# Designing a minibinder for biotin carboxyl carrier protein

The target is the biotin carboxyl carrier protein of acetyl-CoA carboxylase from an Armatimonadota bacterium.

Target sequence: MDRETIKKLITLVEQYGLTELTVEDEGLSITIKAEEEAPASNLVPRQAACPPERVIQRVGQSVALEEPEVEIAEPDDESLYKITSPMIGVFYRCPSPDSPPYVEVGDMVEPGQTVGLIEAMKVFSEVPAEHGGRVVAIPAENGKLVQQGDVLVVIDTSIAE

Starting binder: SPWRRVMPEDENGVAAAVRMAGRFITLWMRLGGRRIRIRARLRDPSMSRERRIDLLVDLAEIFLKEFLGEKYKEYLRRFREELERQ

Backbone model:
Amino acid sequence: MDRETIKKLITLVEQYGLTELTVEDEGLSITIKAEEEAPASNLVPRQAACPPERVIQRVGQSVALEEPEVEIAEPDDESLYKITSPMIGVFYRCPSPDSPPYVEVGDMVEPGQTVGLIEAMKVFSEVPAEHGGRVVAIPAENGKLVQQGDVLVVIDTSIAE
Amino acid sequence: SPWRRVMPEDENGVAAAVRMAGRFITLWMRLGGRRIRIRARLRDPSMSRERRIDLLVDLAEIFLKEFLGEKYKEYLRRFREELERQ
């Protein structure tokens, strides 16, 4: 990917207000990230010449004591399957420190294929994929403690080989 | 949400599909033997559908122009028209 293309992509990140733009091209991957502005708690300099005039405050005064605490349930998407930890323990992506990971984002997996390990009480348990598909995310960090039910790997089961 | 095929593969090896979900916009393209996948994360998830289409068209233009040279305008017009059809 040449320099002019990268400049065009950077321009689009700014023009459309993107926080991240990733381009995968024949195995080359380039990620452009827009750094977030300083926290809003910063002091504002006085500008007597041109203050923004648009001030809208929408305050919902709901008196219903029962707030919906339901987050957006993924409608989910029936194609996405979340592989969760069966127990509290330390998650490992690799069968050993000198081995490549069981899976990476973008890999196809088959039902029963191991996607990671959980170590609890000096016992290692393999975590299998219950469904086949393509790995779209690995939220769990290698070598970090996970709780029972934490999402380890997310698979898109609608993608078939 | 599923991938939406916007341009089925033609004799020049050009194909495109898009996905718009939440604050993510993804464009997949095949350009001959070349596969390009672009994922954009929006700062503002309330960006209008029209502006999301504009972004997709601008992204596709970069790669279609590189691959097709002078013929890219026809493909880009078809790409936009399919996106607008809903």

All structures and outcomes here are computed predictions, plausible but untested by experiment.

## The edge strand and its sheet

Q: If you tried Arg34 to Ile, Arg37 to His, Ala40 to Val and Leu42 to Gln in the starting binder, our first template, what would you predict for binding?

A: A decline. His37 keeps its backbone pairing with target Glu24, and Val40 reaches target Leu21. However, Ile34 gives up a salt bridge to target Asp25, and binder Arg35 loses its hydrogen bonds to target Glu26. This end of the strand pairing may be loosening.

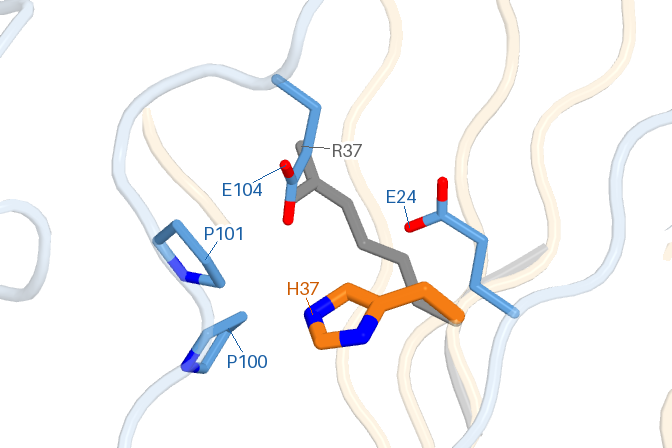
Arg37 to His near target Glu24 and Pro101, with the old side chain gray, the new one orange and target residues blue. These views use one predicted model apiece and draw its polar contacts as dashes; a bond that most other predictions lack is treated as absent in the text.

Q: Do Met7 to Leu, Gly22 to Arg, Phe24 to Asn and Thr26 to Tyr make a better predicted binder?

A: Yes, they do. None of these sheet and loop positions steadily touches the target before or after, so direct contacts do not explain the gain. The binder settles differently, bringing its Phe63 against target Val23. All four changes enter the template.

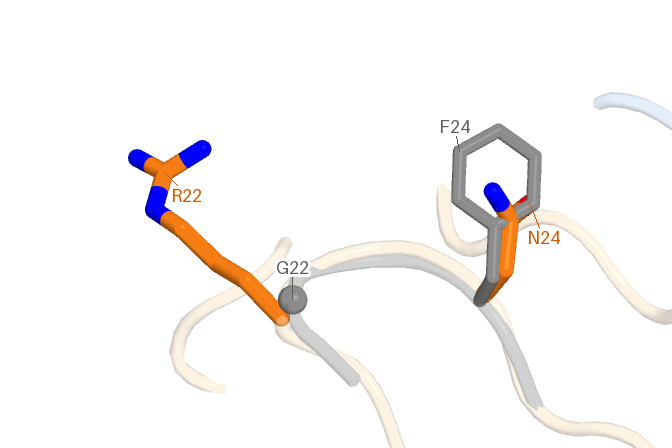
Gly22 to Arg and Phe24 to Asn, with no target residue near enough to draw.

Q: Is the mutant with Ser1 to Asp, Arg34 to Gly, Arg37 to Tyr and Ala40 to Met predicted to bind more tightly than the template?

A: No, more weakly. Tyr37 trades salt bridges with target Glu24 and Glu74 for a hydrogen bond to Glu104, while Gly34 cannot bridge to target Asp25. As in the first mutant, removing Arg34 and enlarging Ala40 accompanies a decline, though neither is tested alone.

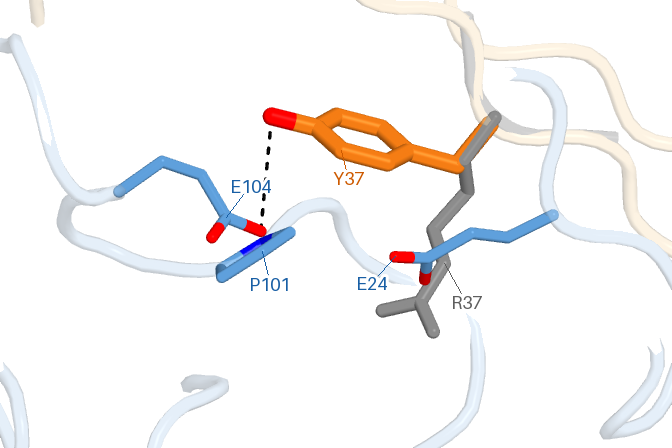
Arg37 to Tyr beside target Glu24, Pro101 and Glu104.

## The helix and the strand beside it

Q: What is the expected binding outcome of Trp3 to Tyr, Ile36 to Leu, Leu42 to Val and Phe63 to Gly?

A: Probably diminished binding. Leu36 still rests against target Asp25, and Val42 meets target Leu18. In the binder's helix, Gly63 abandons the ring's contacts with target Met1, Thr5 and Val23. That lost hydrophobic cover is the likeliest cost.

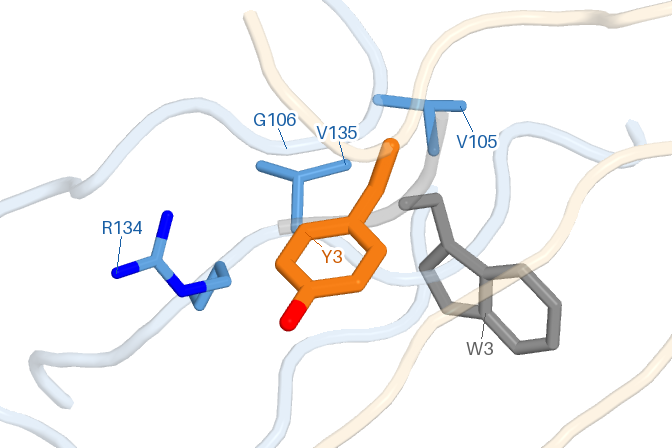
Trp3 to Tyr, with target Val105, Gly106 and Arg134.

Q: With Arg5 to Lys, Ala17 to Leu, Arg37 to Phe and Ile38 to Leu, is the mutant modelled to bind less or more avidly than the template?

A: About equally avidly, so the template stands. Leu38 preserves the hydrophobic contact with target Val23. Phe37 loses the salt bridges but still pairs with the backbone of target Glu24, suggesting that this charge is dispensable.

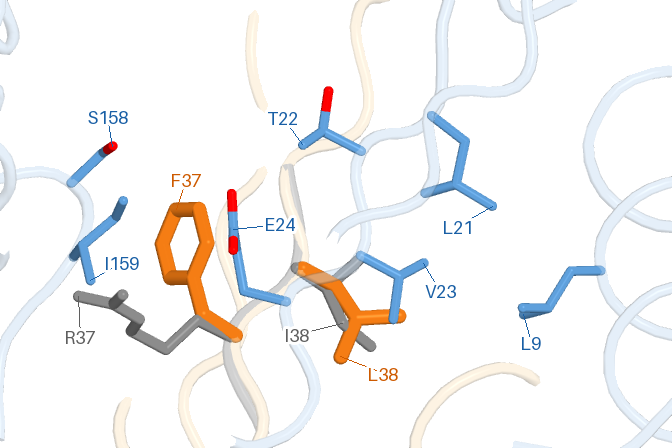
Arg37 to Phe and Ile38 to Leu near target Leu21, Val23 and Glu24.

## The strand around target Glu26

Q: How does predicted binding shift, if at all, with Arg5 to Pro, Arg35 to Thr and Lys71 to Arg?

A: It hardly shifts, and the template is unchanged. Binder positions 5 and 71 make no lasting target contact. Thr35 keeps part of the hydrogen bonding to target Glu26, which relies on backbone and so need not require arginine.

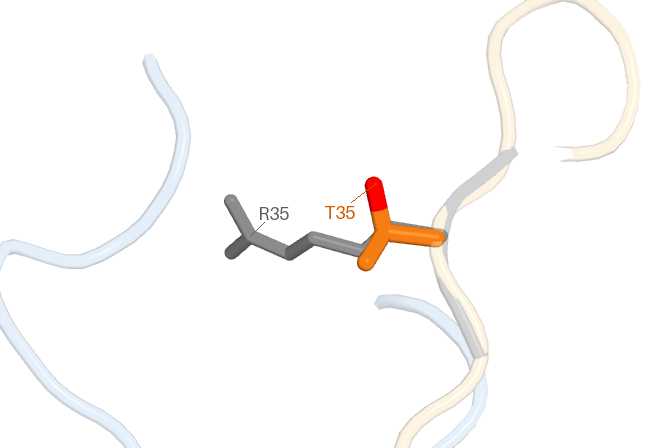
Arg35 to Thr, with no target residue close enough to show.

Q: If you tried Pro2 to Ile, Arg35 to Tyr and Arg41 to Ala, what would you expect for binding?

A: A steep decline. No reliable binding arrangement emerges, so new contacts cannot be read. In the template, Arg35 pairs with target Glu26 and Arg41 with target Thr19 and Glu20. Altering both ends of the strand may unsettle it.

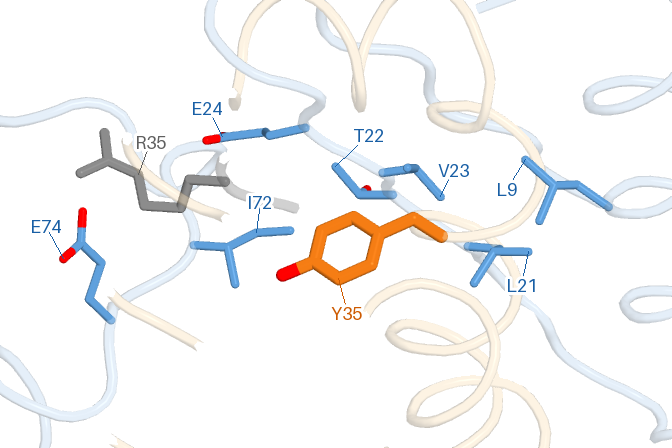
Arg35 to Tyr overlaid on the template's position, near target Val23, Glu24 and Glu74.

Q: Do Ala15 to Leu, Tyr26 to Ser, Gly33 to Glu and Arg35 to Thr improve predicted binding?

A: No, they make it far worse, and the binder cannot be placed with confidence. Thr35 was tolerated earlier, which points toward the other changes. Glu33 might stiffen the loop or repel nearby target Glu26, but that is conjecture.

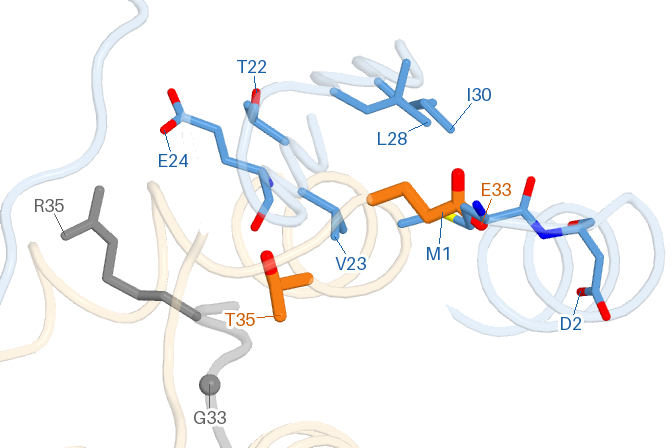
Arg35 to Thr and Gly33 to Glu overlaid on the template's position, near target Met1, Val23 and Glu24.

## The sheet's face and edge

Q: Is the mutant with Arg5 to Pro, Leu7 to Met, Val18 to Tyr and Trp28 to Tyr expected to bind more tightly?

A: No, predicted binding is essentially unchanged. Only Tyr28 gains a contact, against target Pro100. Aromatic rings suit proline, but this mutant does not displace the template.

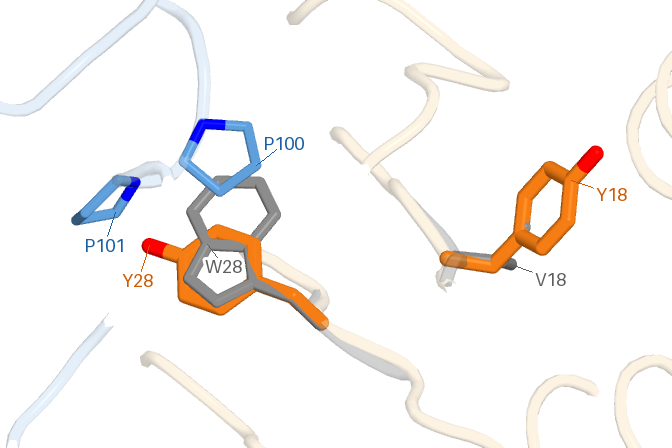
Trp28 to Tyr and Val18 to Tyr, with target Pro100 and Pro101.

Q: What is the expected binding outcome of Pro2 to Asn, Arg5 to Met, Ala17 to Trp and Arg35 to Thr?

A: Probably unchanged binding, so the template stays. Trp17 now lies against target Ser99 and Pro100, and binder Trp3 joins it at that loop. Binder Arg37 and Arg39 lose salt bridges to target Glu24 and Glu20, perhaps offsetting the gain.

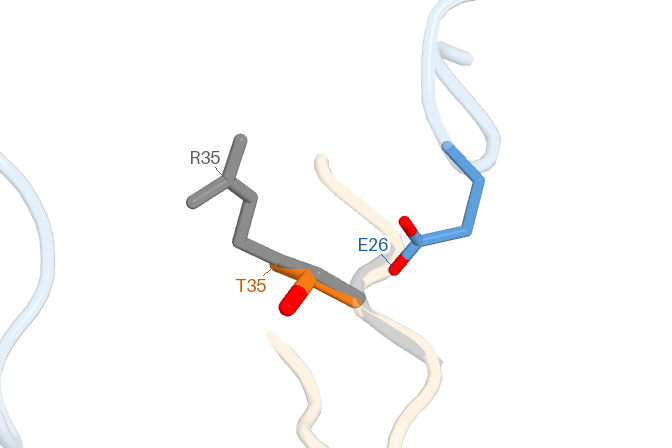
Arg35 to Thr beside target Glu26.

Q: With Arg35 to Tyr, Ile36 to Arg and Arg37 to Tyr, is the mutant predicted to bind less or more avidly?

A: Much less avidly. The binder docks differently, and although Arg36 gains a salt bridge to target Asp25, Tyr35 loses the backbone pairing with target Glu26. Both mutants carrying Tyr35 fare badly, making it a suspect rather than a proven cause.

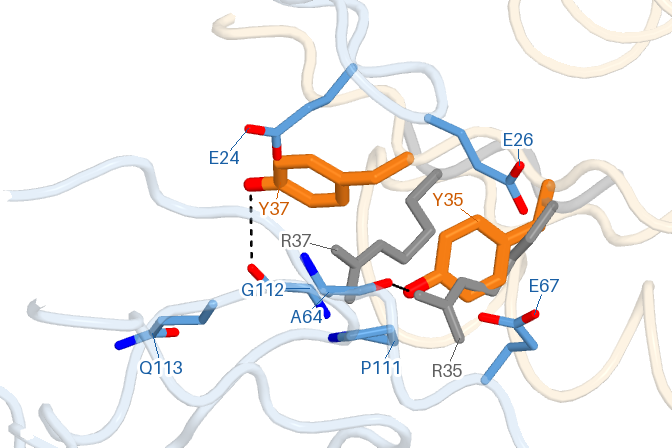
Arg37 to Tyr and Arg35 to Tyr near target Glu24 and Glu26.

Q: How does modelled binding shift, if at all, with Ala17 to Trp, Ala21 to Gln and Arg35 to Thr?

A: It shifts upward, and all three changes join the template. Trp17 again covers target Ser99 and Pro100, and Thr35 pairs with target Glu26. In a binder loop previously out of contact, Gln21 hydrogen-bonds to the backbone of target Met108 and leans against Met108 and Glu110. Its long, polar side chain may be what sets this mutant above the earlier one with Trp17 and Thr35, though that one also differed at positions 2 and 5.

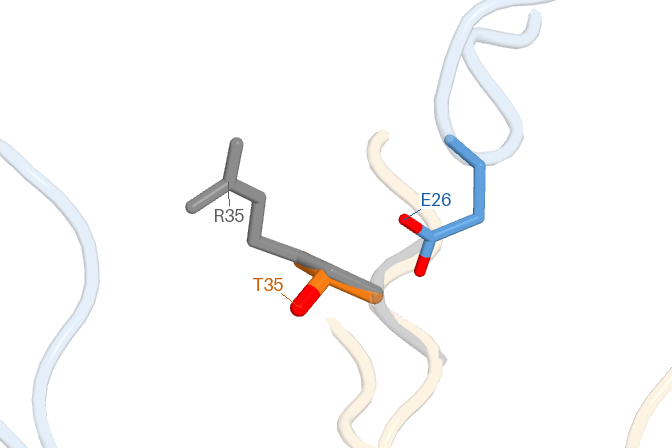
Arg35 to Thr next to target Glu26.

## The helix and the sheet together

Q: If you tried Arg22 to Leu, Thr35 to Glu, Arg37 to Ala and Leu59 to Phe, what would you predict for binding?

A: A decline. The strand pairing survives, and Phe59 adds target Leu9 to its hydrophobic neighbors. But Ala37 loses the contacts Arg37 now makes with target Glu104 and Asp107. Removing arginines and adding glutamate may suit this acidic surface poorly.

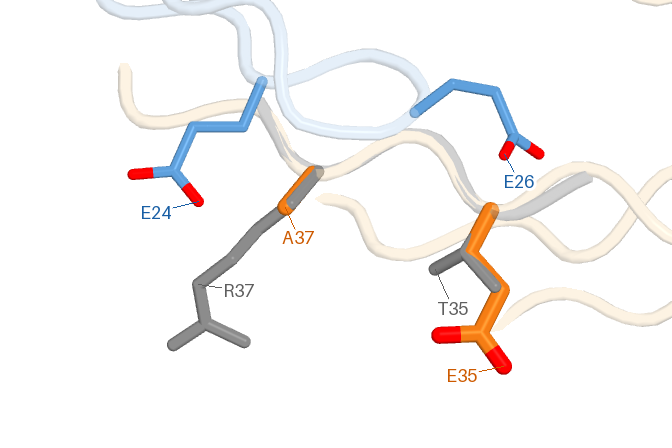
Arg37 to Ala and Thr35 to Glu beside target Glu24 and Glu26.

Q: Do Ile38 to Pro, Leu55 to Met and Ile62 to Tyr make a better predicted binder?

A: No, a worse one. Pro38 and Met55 keep their target neighbors, and Tyr62 adds hydrogen bonding to target Thr5. Proline lacks a backbone NH and may distort the binder's strand, whereas leucine was tolerated there. Farther away, binder Ser1 and Gln21 lose touch with target Glu110.

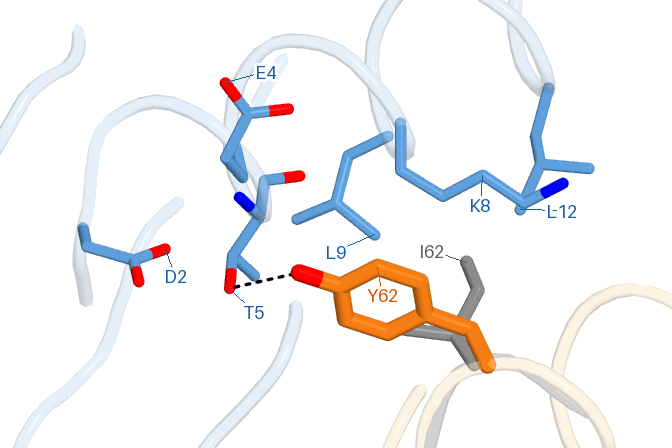
Ile62 to Tyr near target Thr5, Lys8 and Leu9.

Q: Is the mutant with Arg39 to Lys, Asp58 to Ser and Phe63 to Gln predicted to bind more tightly than the template?

A: No, more weakly. Lys39 loses the salt bridge to target Asp107, Ser58 loses the hydrogen bond to target Tyr16, and Gln63 only grazes target Val23. Any could contribute, though this is another decline with Phe63 removed.

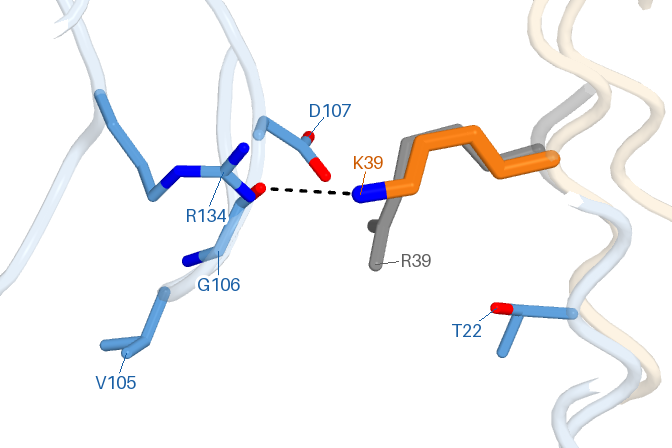
Arg39 to Lys near target Thr22, Gly106, Asp107 and Arg134.

Q: What is the expected binding outcome of Glu9 to Pro, Asn24 to Tyr, Tyr26 to Ser and Ile36 to Val?

A: Probably diminished binding. Pro9 removes a like charge near target Asp98, and Tyr24 gains hydrogen bonds to target Arg134 and Glu161. Yet Ser26 no longer reaches target Asp107 or the Met108 backbone, and binder Thr35 unpairs from target Glu26. These losses may outweigh the gains.

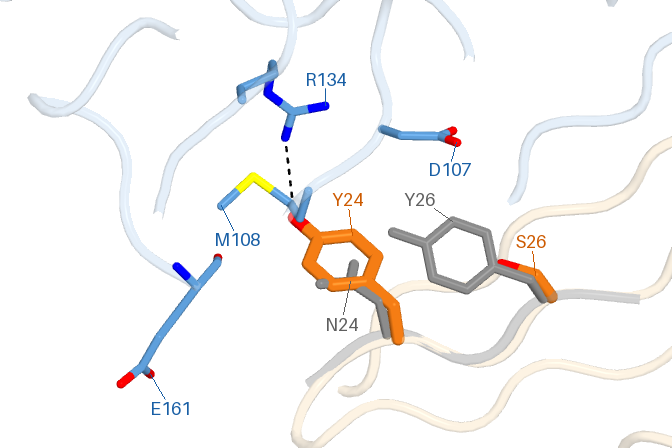
Asn24 to Tyr and Tyr26 to Ser near target Asp107, Met108, Arg134 and Glu161.

## What this target wants

The best design carries Leu7, Trp17, Gln21, Arg22, Asn24, Tyr26 and Thr35, and is predicted to bind far better than the start.

Final binder: SPWRRVLPEDENGVAAWVRMQRRNIYLWMRLGGRTIRIRARLRDPSMSRERRIDLLVDLAEIFLKEFLGEKYKEYLRRFREELERQ

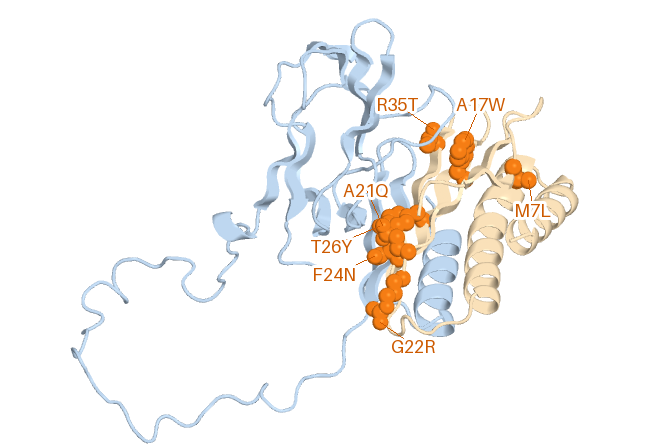
The final complex, with the target pale blue, the binder pale orange and changed side chains as orange spheres.

The predictions favor an unbroken edge strand, with binder positions 35, 37, 39, 41 and 43 pairing along the target's backbone from Glu26 to Gly17. Thr or Arg suits position 35, and Ile or Leu at 38 covers target Val23. Arg34 and Arg39 complement target Asp25 and Asp107.

On the helix, they favor hydrophobic Leu55, Leu59 and Phe63 against target Leu18, Leu21 and Val23, with Asp58 hydrogen-bonding to target Tyr16. On the sheet and its loops, they favor aromatics at 3, 17 and 28 around target Pro100, and Gln21 and Tyr26 reaching the target's Met108 backbone.

Changes to avoid, all inferred from mutants with several changes, are Tyr35, Pro38, Ser26, a small or polar residue at 63, and removing Arg34 while enlarging Ala40.